# Reading a minibinder interface on an HNH endonuclease motif protein

The binder covers a surface where a helix, neighbouring strands and several loops come together, mixing nonpolar side chains with charged ones. The target is an HNH endonuclease signature motif containing protein from Rhodobacterales, possibly just one domain of it, and the binder is a 63-residue design with two helices.

Target sequence: MTVPVQVLRERLSYDAGTGLLFWRMRANAIPGWNTKYAGKQAFTHISKHGYCVTNLRVGGRSVTISAHRAAWAIHYGEWPSGQIDHVNGVRTDNRLVNLRDVVNAENAMNMAMKANNTSGVNGVYRHRQTGKWCAQISAFGKTVGLGLFAEKEHALIARKAAERALGYHPNHGRSS

Starting binder: MKSEEELLREFRRKFREFQRELREAFSNPELSEEEIREYIIAYRPFGRLYKAAEEYEEKLKRR

Predicted structure:
């Protein structure tokens, strides 16, 4: 059973900068509920897998939802299509900057690599149609996409990080 | 000079080191949102490289 995003937005608020979610005031709450919960932090229970979770009653049923997926849905207006991961590995840190939709990021990277317009010297090139910068590197027997970025300098940061991780010299190849 | 197994082991060690650095950066209240974003940008290649390394290791096991 999928909770409608409108229900999430009616019952919860999300602060993208802190990663915290809060209960909203409810117009039809039983007596005392708003005094006890409205404006208070939601998702305070941590699952055995380390995720912040809560139960939400919808249509007479209790549905368990996780904070990172709820935060995504509230912020973007739709449930994520795939897995949301925590970039820093801390499953209780739900700041928007720390959340990534794995499937959409892979699809965007694959499309950018398909549309490569020839100028990928040193593994960083601009995607003409979108103006975004793609970074890639040859490793482990194939070309590995490293990311798609609005700024060239971000693609260069990603390329340098990959070179360091693989043990490549910063000026890979002979310098003249 | 380095064997394929040694390269994979070294990459995985650096991957764990970077995950630790990223976690520490997210915990540092003195870092700006932009500074944290730079760590996120640097982290993105590691996940993709780790997946490629796993696929490569599986190919080596079949030889």
């Amino acid at each position: 059973m999928t909770v409608p995003v409108q229900v999430l937005r009616e019952r919860l608020s999300y602060d993208a900068g802190t990663g915290l979610l809060f209960w909203r005031m409810r117009a039809n709450a039983i007596p005392g509920w708003n005094t006890k919960y409205a404006g208070k932090q939601a998702f305070t229970h941590i699952s055995k897998h380390g995720y912040c979770v809560t139960n939400l009653r919808v249509g007479g049923r209790s549905v368990t939802i996780s904070a990172h997926r709820a935060a995504w849905a509230i912020h973007y207006g739709e449930w994520p299509s795939g897995q949301i991961d925590h970039v820093n590995g801390v499953r209780t840190d739900n700041r928007l900057v720390n959340l990534r939709d794995v499937v959409n990021a892979e699809n965007a990277m694959n499309m950018a690599m398909k549309a490569n317009n020839t100028s990928g010297v040193n593994g960083v090139y601009r995607h003409r149609q979108t103006g975004k910068w793609c970074a890639q590197i040859s490793a482990f027997g194939k070309t590995v996409g490293l990311g798609l970025f609005a700024e060239k300098e971000h693609a260069l940061i990603a390329r340098k990080a990959a070179e360091r991780a693989l043990g490549y010299h910063p000026n890979h190849g002979r310098s003249s | 000079m380095k064997s394929e197994e040694e390269l994979l082991r070294e990459f995985r060690r650096k991957f764990r080191e970077f995950q630790r650095e990223l976690r520490e950066a997210f915990s540092n209240p003195e870092l700006s949102e932009e500074e944290i974003r730079e760590y996120i940008i640097a982290y993105r290649p590691f996940g993709r490289l780790y997946k490629a390394a796993e696929e490569y290791e599986e190919k080596l096991k079949r030889r």

Every structure and effect on binding here comes from computer prediction, so each is a plausible estimate and none is a measurement. All substitutions are in the binder. Each variant is built from and compared with the current lead, the best design up to that point.

## Variant 1

What do Arg44Gly and Ala53Glu do in helix 2?

Result: The modelled interaction gets much weaker, and the binder has no reliable placement. Arg44 sits near the target's like-charged Arg100, while Ala53 rests against target Phe140. Any relief of repulsion may be outweighed by glycine loosening the helix or glutamate bringing charge to a nonpolar contact.

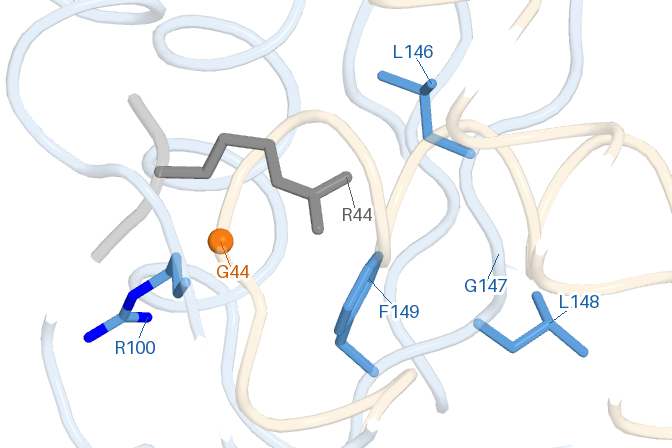
Arg44Gly near target Arg100 and Leu146, with the old side chain gray, the new residue orange and target residues blue. Dashes in these pictures mark polar contacts in a single prediction; some don't hold up in repeat predictions, and the text doesn't count them.

## Variant 2

How does the design respond to Arg23Leu in helix 1 and Glu38Ile in helix 2?

Result: The predicted interaction weakens. In the lead, Arg23 lies against target Val90 and Glu38 grazes target Ile157. Nonpolar replacements might seem to suit such partners, but the variant's pose is uncertain, and these contacts do not explain the loss.

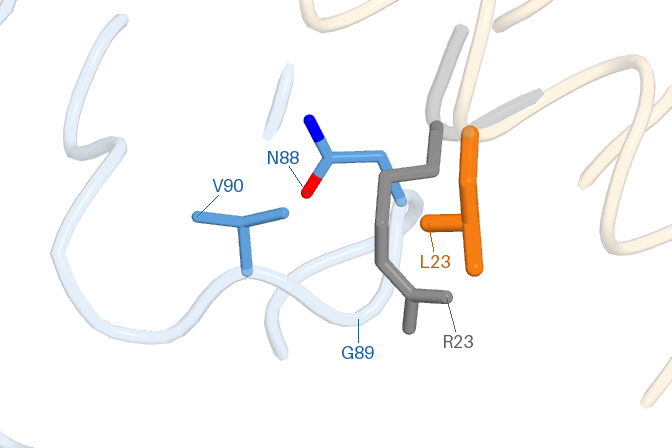
Arg23Leu near target Asn88 and Val90, with the variant overlaid on the earlier pose.

## Variant 3

What follows from Lys14Arg in helix 1 with Ile36Thr in helix 2?

Result: The modelled interaction strengthens, and this becomes the current lead. Arg14 keeps lysine's contact with target Ala165 and also reaches Gly167, plausibly through its longer side chain. Thr36 gives up a marginal contact with target Arg95. Elsewhere, binder Phe46 gains target Ala161, while binder Phe26 leaves target Arg95 and Asn98. Either substitution could be responsible.

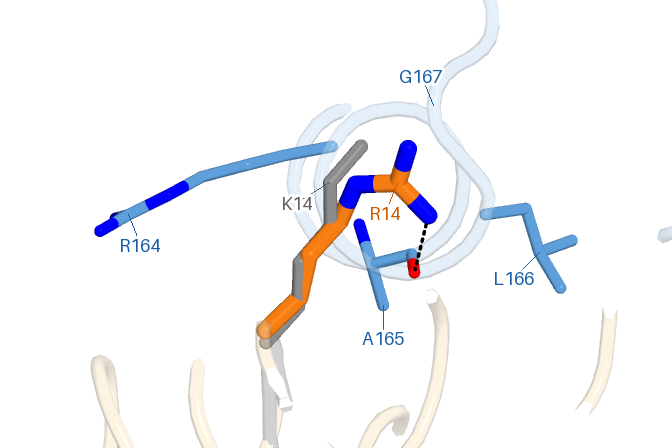
Lys14Arg beside target Ala165 and Gly167, with the old binder overlaid on the new pose.

## Variant 4

What happens when helix 1 takes Leu8Val and Phe18Lys?

Result: The predicted interaction is weaker. Val8 still meets target Phe140, but Lys18 loses phenylalanine's light touch on target Arg164. Binder Glu21 also loses its salt bridge to that arginine, perhaps because the new positive charge competes for it. Added contacts from binder Phe26 and Thr36 apparently do not compensate.

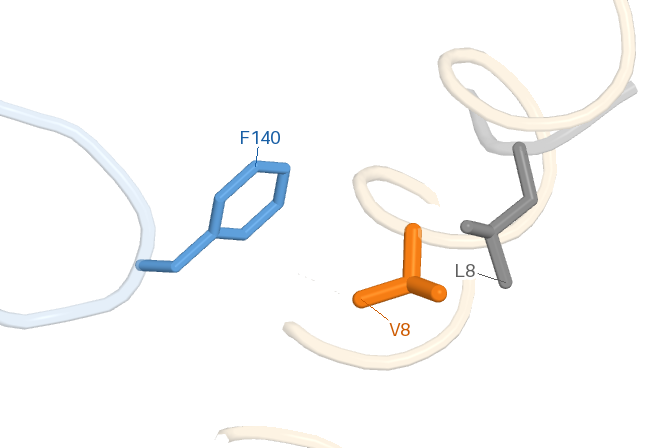
Leu8Val next to target Phe140.

## Variant 5

How do Phe18Leu in helix 1 and Arg48Asn in helix 2 fare?

Result: The computed interaction weakens. Leu18 sits more fully against target Arg164 and Ala165, while Asn48 trades arginine's contact with target Met109 for a hydrogen bond to the Gly145 backbone. The binder shifts, separating its Ile41 from target Ala158 and its Pro45 from target Ala162. That lost packing may outweigh the gains.

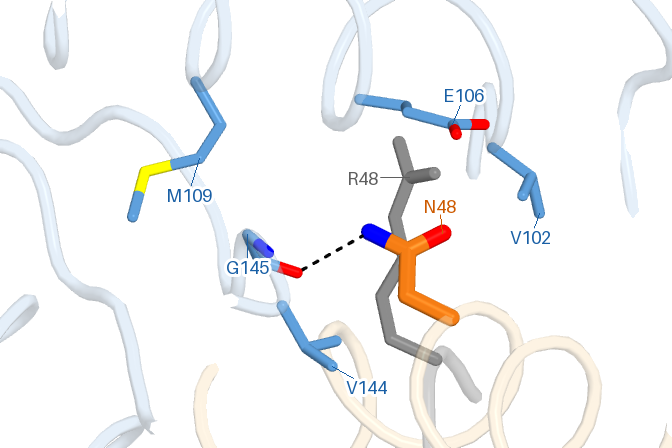
Arg48Asn near target Met109 and Gly145.

## Variant 6

What is the effect of Arg48Ala and Leu49Val, neighbours in helix 2?

Result: A weaker interaction is predicted, with no dependable pose. Arg48 reaches target Met109 in the lead, and Leu49 nestles among target Phe140, Val144, Ala162 and Leu166. Shortening both side chains probably leaves this nonpolar surface underfilled.

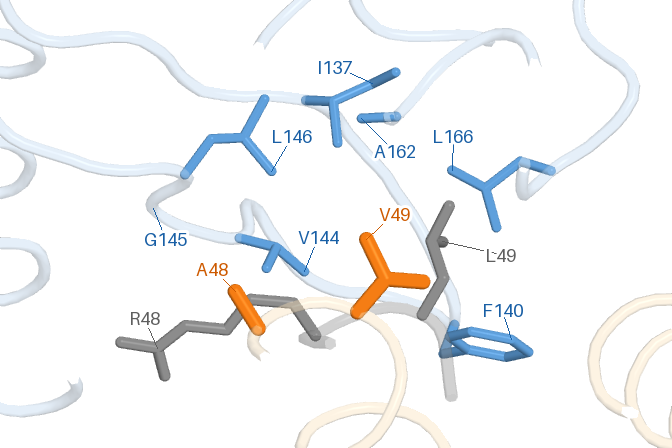
Leu49Val and Arg48Ala near target Phe140, Val144 and Leu166.

## Variant 7

What do Ile41Phe and Phe46Gly change in helix 2?

Result: The modelled interaction weakens sharply, and no clear pose emerges. Ile41 fits among target Phe149, His154, Ile157 and Ala158, where a ring may be too bulky. Glycine removes the side chain that covers target Ala161 and Ala165, and may also destabilize the helix.

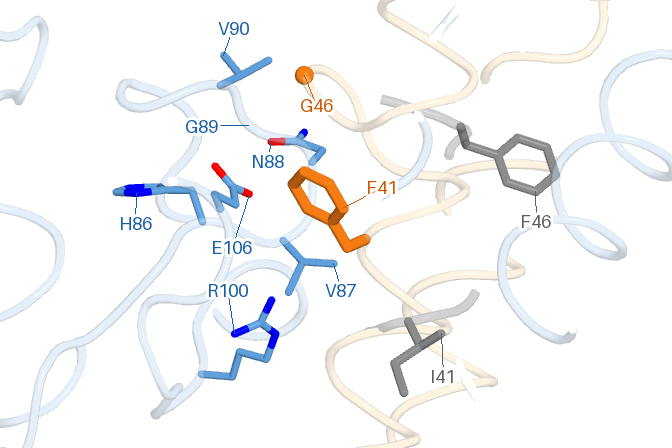
Ile41Phe and Phe46Gly with target Val87, Asn88 and Arg100, the variant overlaid on the earlier pose.

## Variant 8

How does Leu8Tyr in helix 1 combine with Arg44Lys and Phe46Trp in helix 2?

Result: The predicted interaction gets weaker, and the placement becomes uncertain. In the lead, Leu8 touches target Phe140, Arg44 forms a salt bridge with target Glu106, and Phe46 covers target Ala161 and Ala165. Lysine preserves the charge, so crowding by the larger rings is one possible cause.

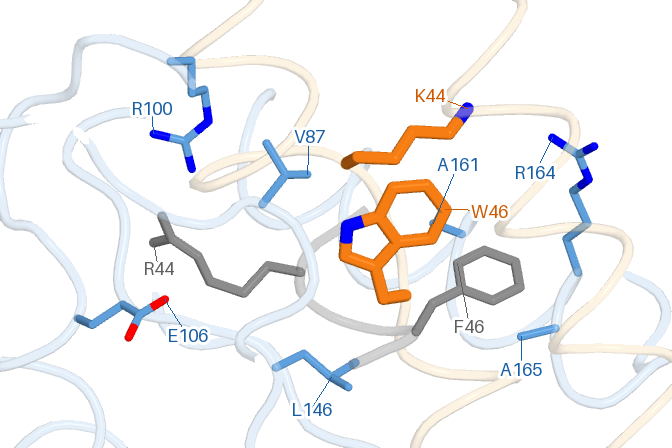
Arg44Lys and Phe46Trp near target Glu106, Ala161 and Ala165, with the variant overlaid on the earlier pose.

## Variant 9

What comes of Phe11Leu and Phe18Gln in helix 1, plus Phe46Tyr in helix 2?

Result: The computed interaction is far weaker, without a trustworthy pose. The lead's Phe11 spans target Phe140 and Ala165, Phe46 also meets Ala165, and Phe18 skims target Arg164. Smaller or more polar replacements may disrupt this aromatic cluster.

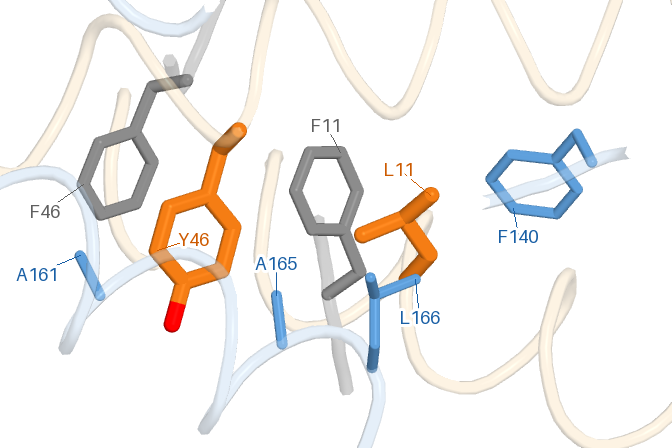
Phe11Leu and Phe46Tyr near target Phe140, Ala161 and Ala165.

## Variant 10

What about Leu8Ile and Leu22Ala in helix 1, with Glu55Asp in helix 2?

Result: The modelled interaction gets stronger, and all three enter the current lead. Ile8 retains the contact with target Phe140, Asp55 keeps the salt bridge to target Lys142, and Ala22 drops a faint contact with target Val87. The binder shifts, and its Arg48 leaves target Met109. These contacts offer no clear reason for the gain.

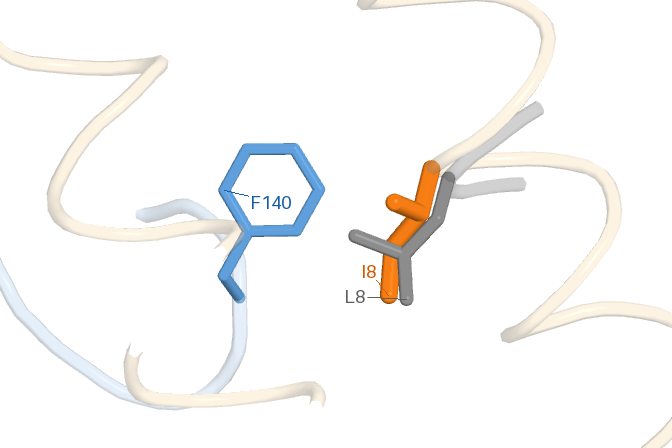
Leu8Ile beside target Phe140, with the old binder overlaid on the new pose.

## Variant 11

How does helix 2 respond to Arg48Tyr and Leu49Tyr?

Result: The predicted interaction weakens greatly, leaving the pose unresolved. The lead's Arg48 lies along target Asn88, Gly145 and Leu146, hydrogen bonding to the Gly145 backbone. Leu49 occupies the nonpolar patch around target Val144, which may have no room for a rigid ring with a hydroxyl.

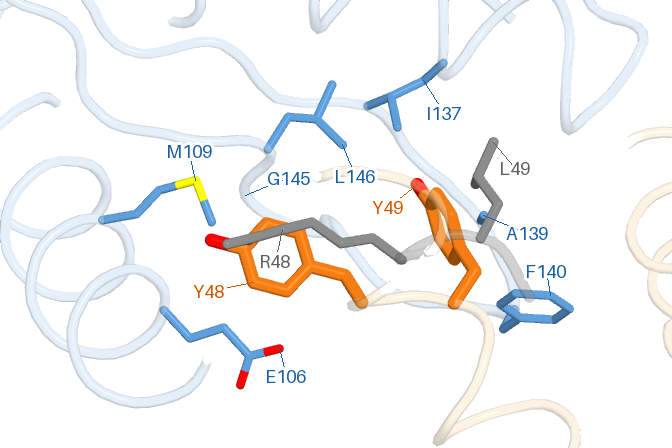
Arg48Tyr and Leu49Tyr near target Phe140, Gly145 and Leu146.

## Variant 12

What do Ile8Trp and Glu21Leu in helix 1 do alongside Arg44Glu in helix 2?

Result: A much weaker interaction is modelled, with no reliable pose. Glutamate could in principle attract target Arg100, but it replaces an arginine that touches target Leu146. Leu21 cannot keep the salt bridge to target Arg164, and Trp8 may crowd target Phe140.

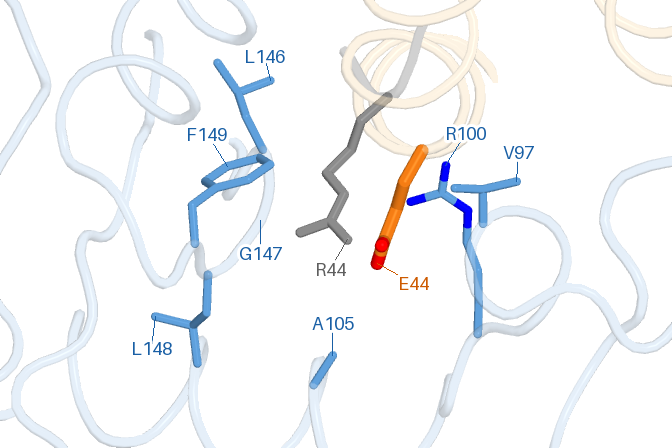
Arg44Glu near target Arg100 and Leu146.

## Variant 13

What happens with Arg14Ile, Phe18Lys and Phe26Ile, all in helix 1?

Result: The computed interaction becomes much weaker, and the binder finds no convincing position. Isoleucine cannot reproduce Arg14's side-chain hydrogen bond to the target Ala165 backbone, and Lys18 again puts positive charge near target Arg164. Phe26 has no consistent target partner in this lead, so its role is unclear.

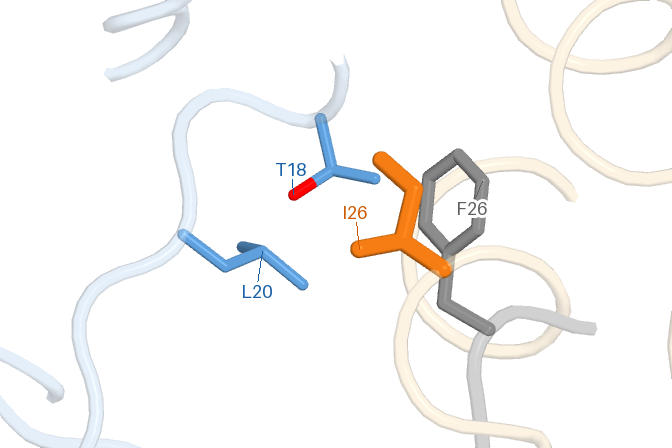
Phe26Ile near target Thr18 and Leu20, with the variant overlaid on the earlier pose.

## Variant 14

How does Ile8Phe in helix 1 fare with Asp55Glu and Tyr56Trp in helix 2?

Result: The modelled interaction is far weaker and the pose doubtful. Ile8 and Tyr56 both touch target Phe140 in the lead, with Tyr56 also reaching Gly141. Glutamate at 55 pairs with target Lys142 in earlier designs, so added bulk around Phe140 seems the likelier cause.

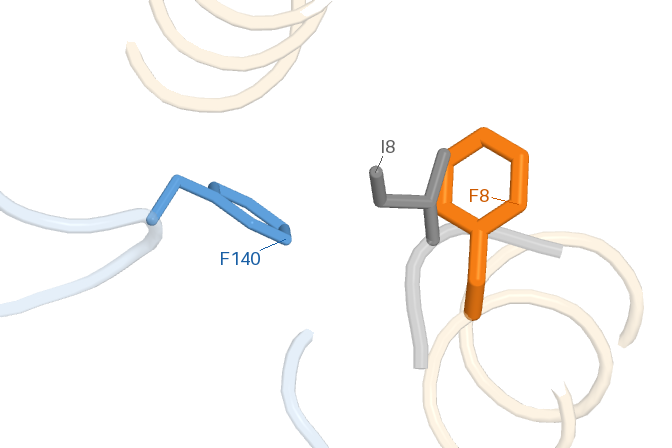
Ile8Phe beside target Phe140, with the variant overlaid on the earlier pose.

## Variant 15

What is the effect of Ala52Met and Tyr56His late in helix 2?

Result: The predicted interaction weakens substantially. Ala52 only brushes target Phe140, Lys142 and Val144, whereas Met52 presses against the latter two. His56 stays on Phe140 and hydrogen bonds to its backbone, but loses target Gly141. The binder shifts, bringing its Arg37 and Ile40 onto target Val97. The contacts alone do not account for so large a loss.

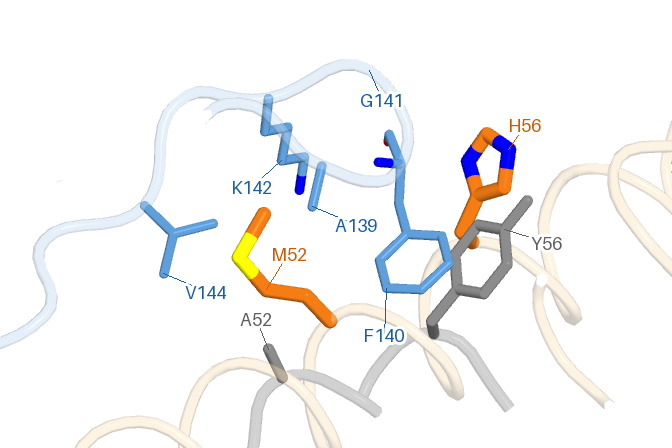
Ala52Met and Tyr56His near target Phe140, Lys142 and Val144.

## Variant 16

What follows from Phe11Trp and Phe26Val in helix 1, with Arg48Gln in helix 2?

Result: The computed interaction gets much weaker, with no settled placement. Tryptophan may overfill Phe11's space between target Phe140 and Ala165, and glutamine lacks the charge and reach of Arg48 along target Gly145 and Leu146. Phe26 has no stable target contact to lose.

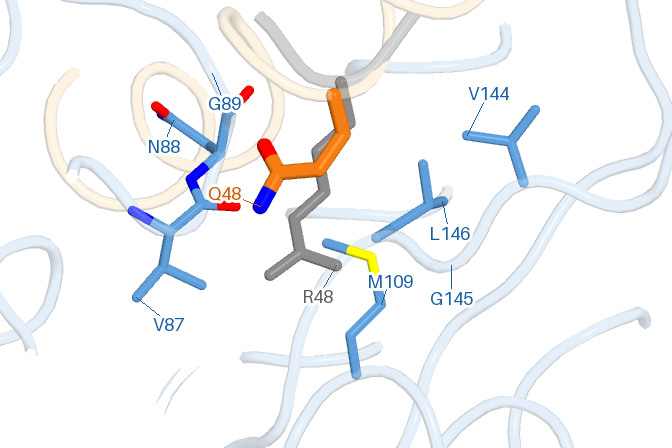
Arg48Gln near target Asn88, Gly145 and Leu146, with the variant overlaid on the earlier pose.

## Variant 17

How do Arg14Leu in helix 1 and Asp55Asn in helix 2 affect the design?

Result: The modelled interaction weakens severely, and the pose is unreliable. Both remove a charge: Leu14 cannot make arginine's hydrogen bond to the target Ala165 backbone, and Asn55 cannot form a salt bridge with target Lys142. Either loss may matter.

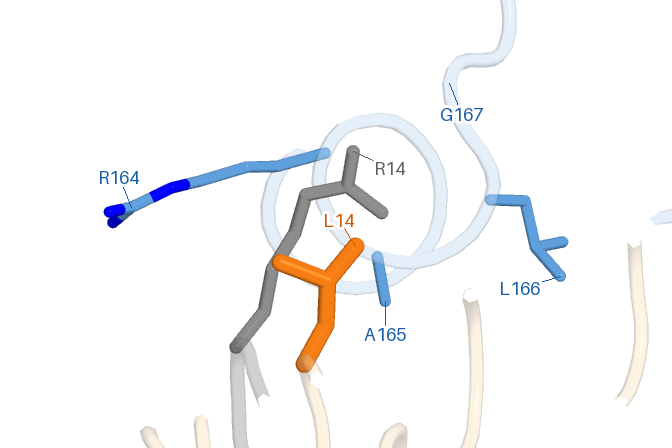
Arg14Leu near target Arg164, Ala165 and Gly167.

## Variant 18

What do Ile40Gly and Pro45Ala do in helix 2?

Result: The predicted interaction gets much stronger, and this becomes the current lead. Gly40 just touches target Val97, where Ile40 has no lasting contact. Ala45 keeps proline's contacts with target Leu146 and Ala158 but gives up Ala161 and Ala162. As the binder shifts, its Arg48 regains target Met109 and loses the hydrogen bond to Gly145, while its Glu38 approaches the like-charged target Glu153.

Replacing proline may allow a more regular helix, and glycine a closer approach, but neither is tested alone.

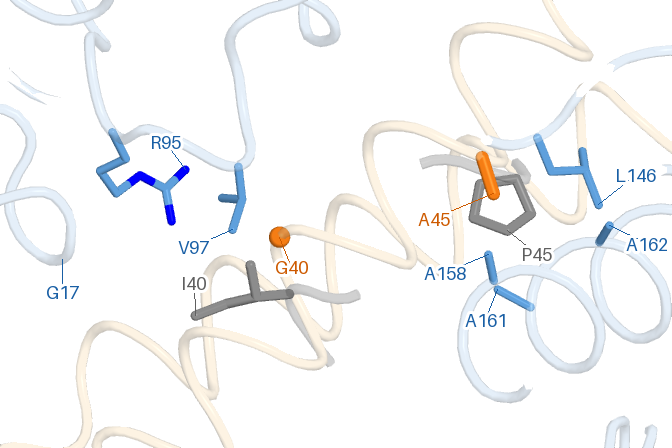
Pro45Ala and Ile40Gly near target Val97, Leu146 and Ala158.

## Variant 19

What comes of Arg44Asn and Phe46His in helix 2?

Result: The modelled interaction is essentially unchanged, and the current lead stays. Asn44 exchanges arginine's hydrogen bond to target Tyr76 for one to the Asp101 backbone, and also touches target Trp72. His46 covers target Ala161 and Ala165 as phenylalanine does. The pose shifts, with binder Ala52 gaining target Val144 and binder Arg48 losing target Met109, so gains and losses may balance.

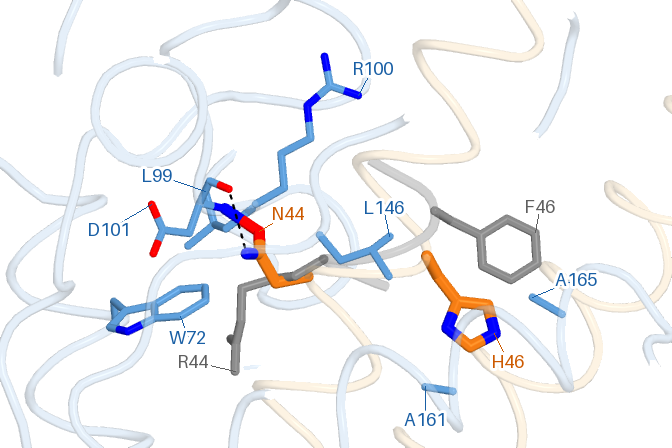
Arg44Asn and Phe46His near target Trp72, Asp101, Ala161 and Ala165.

## What this target wants from a binder

Variant 18 is the best overall, with a confidently modelled interface and a much stronger predicted interaction than the start. It carries Leu8Ile, Lys14Arg, Leu22Ala, Ile36Thr, Ile40Gly, Pro45Ala and Glu55Asp.

Final binder: MKSEEELIREFRRRFREFQREAREAFSNPELSEEETREYGIAYRAFGRLYKAAEDYEEKLKRR

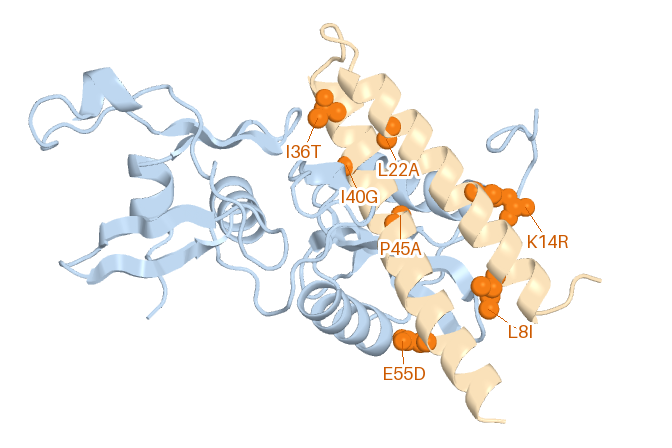
The final complex, with the target pale blue, the binder pale orange and side chains that differ from the start as orange spheres.

Because substitutions always come in groups, preferences at single positions are inferences. The predictions favor a closely fitted nonpolar core. Binder Ile8, Phe11, Ala52, Ala53 and Tyr56 surround target Phe140, and Leu49 fills the adjoining patch. Along the target helix from His154 to Ala165, they favor branched Ile41, small Ala45 and a modest ring at 46, either phenylalanine or, alongside Asn44, histidine.

Around that core, they favor binder Arg14 for the backbone of target Ala165, Glu21 for target Arg164, and a long arginine at 48 for target Met109 and Leu146. Glycine suits position 40 alongside Ala45, and position 44 accepts a hydrogen-bonding arginine or asparagine. An acid at 55 is worth keeping, although its salt bridge is not among the final contacts.

The predictions argue against aromatic rings at 8, extra bulk around target Phe140, resizing Phe11 or Leu49, lysine at 18, and stripping the charge from 14, 21 or 48.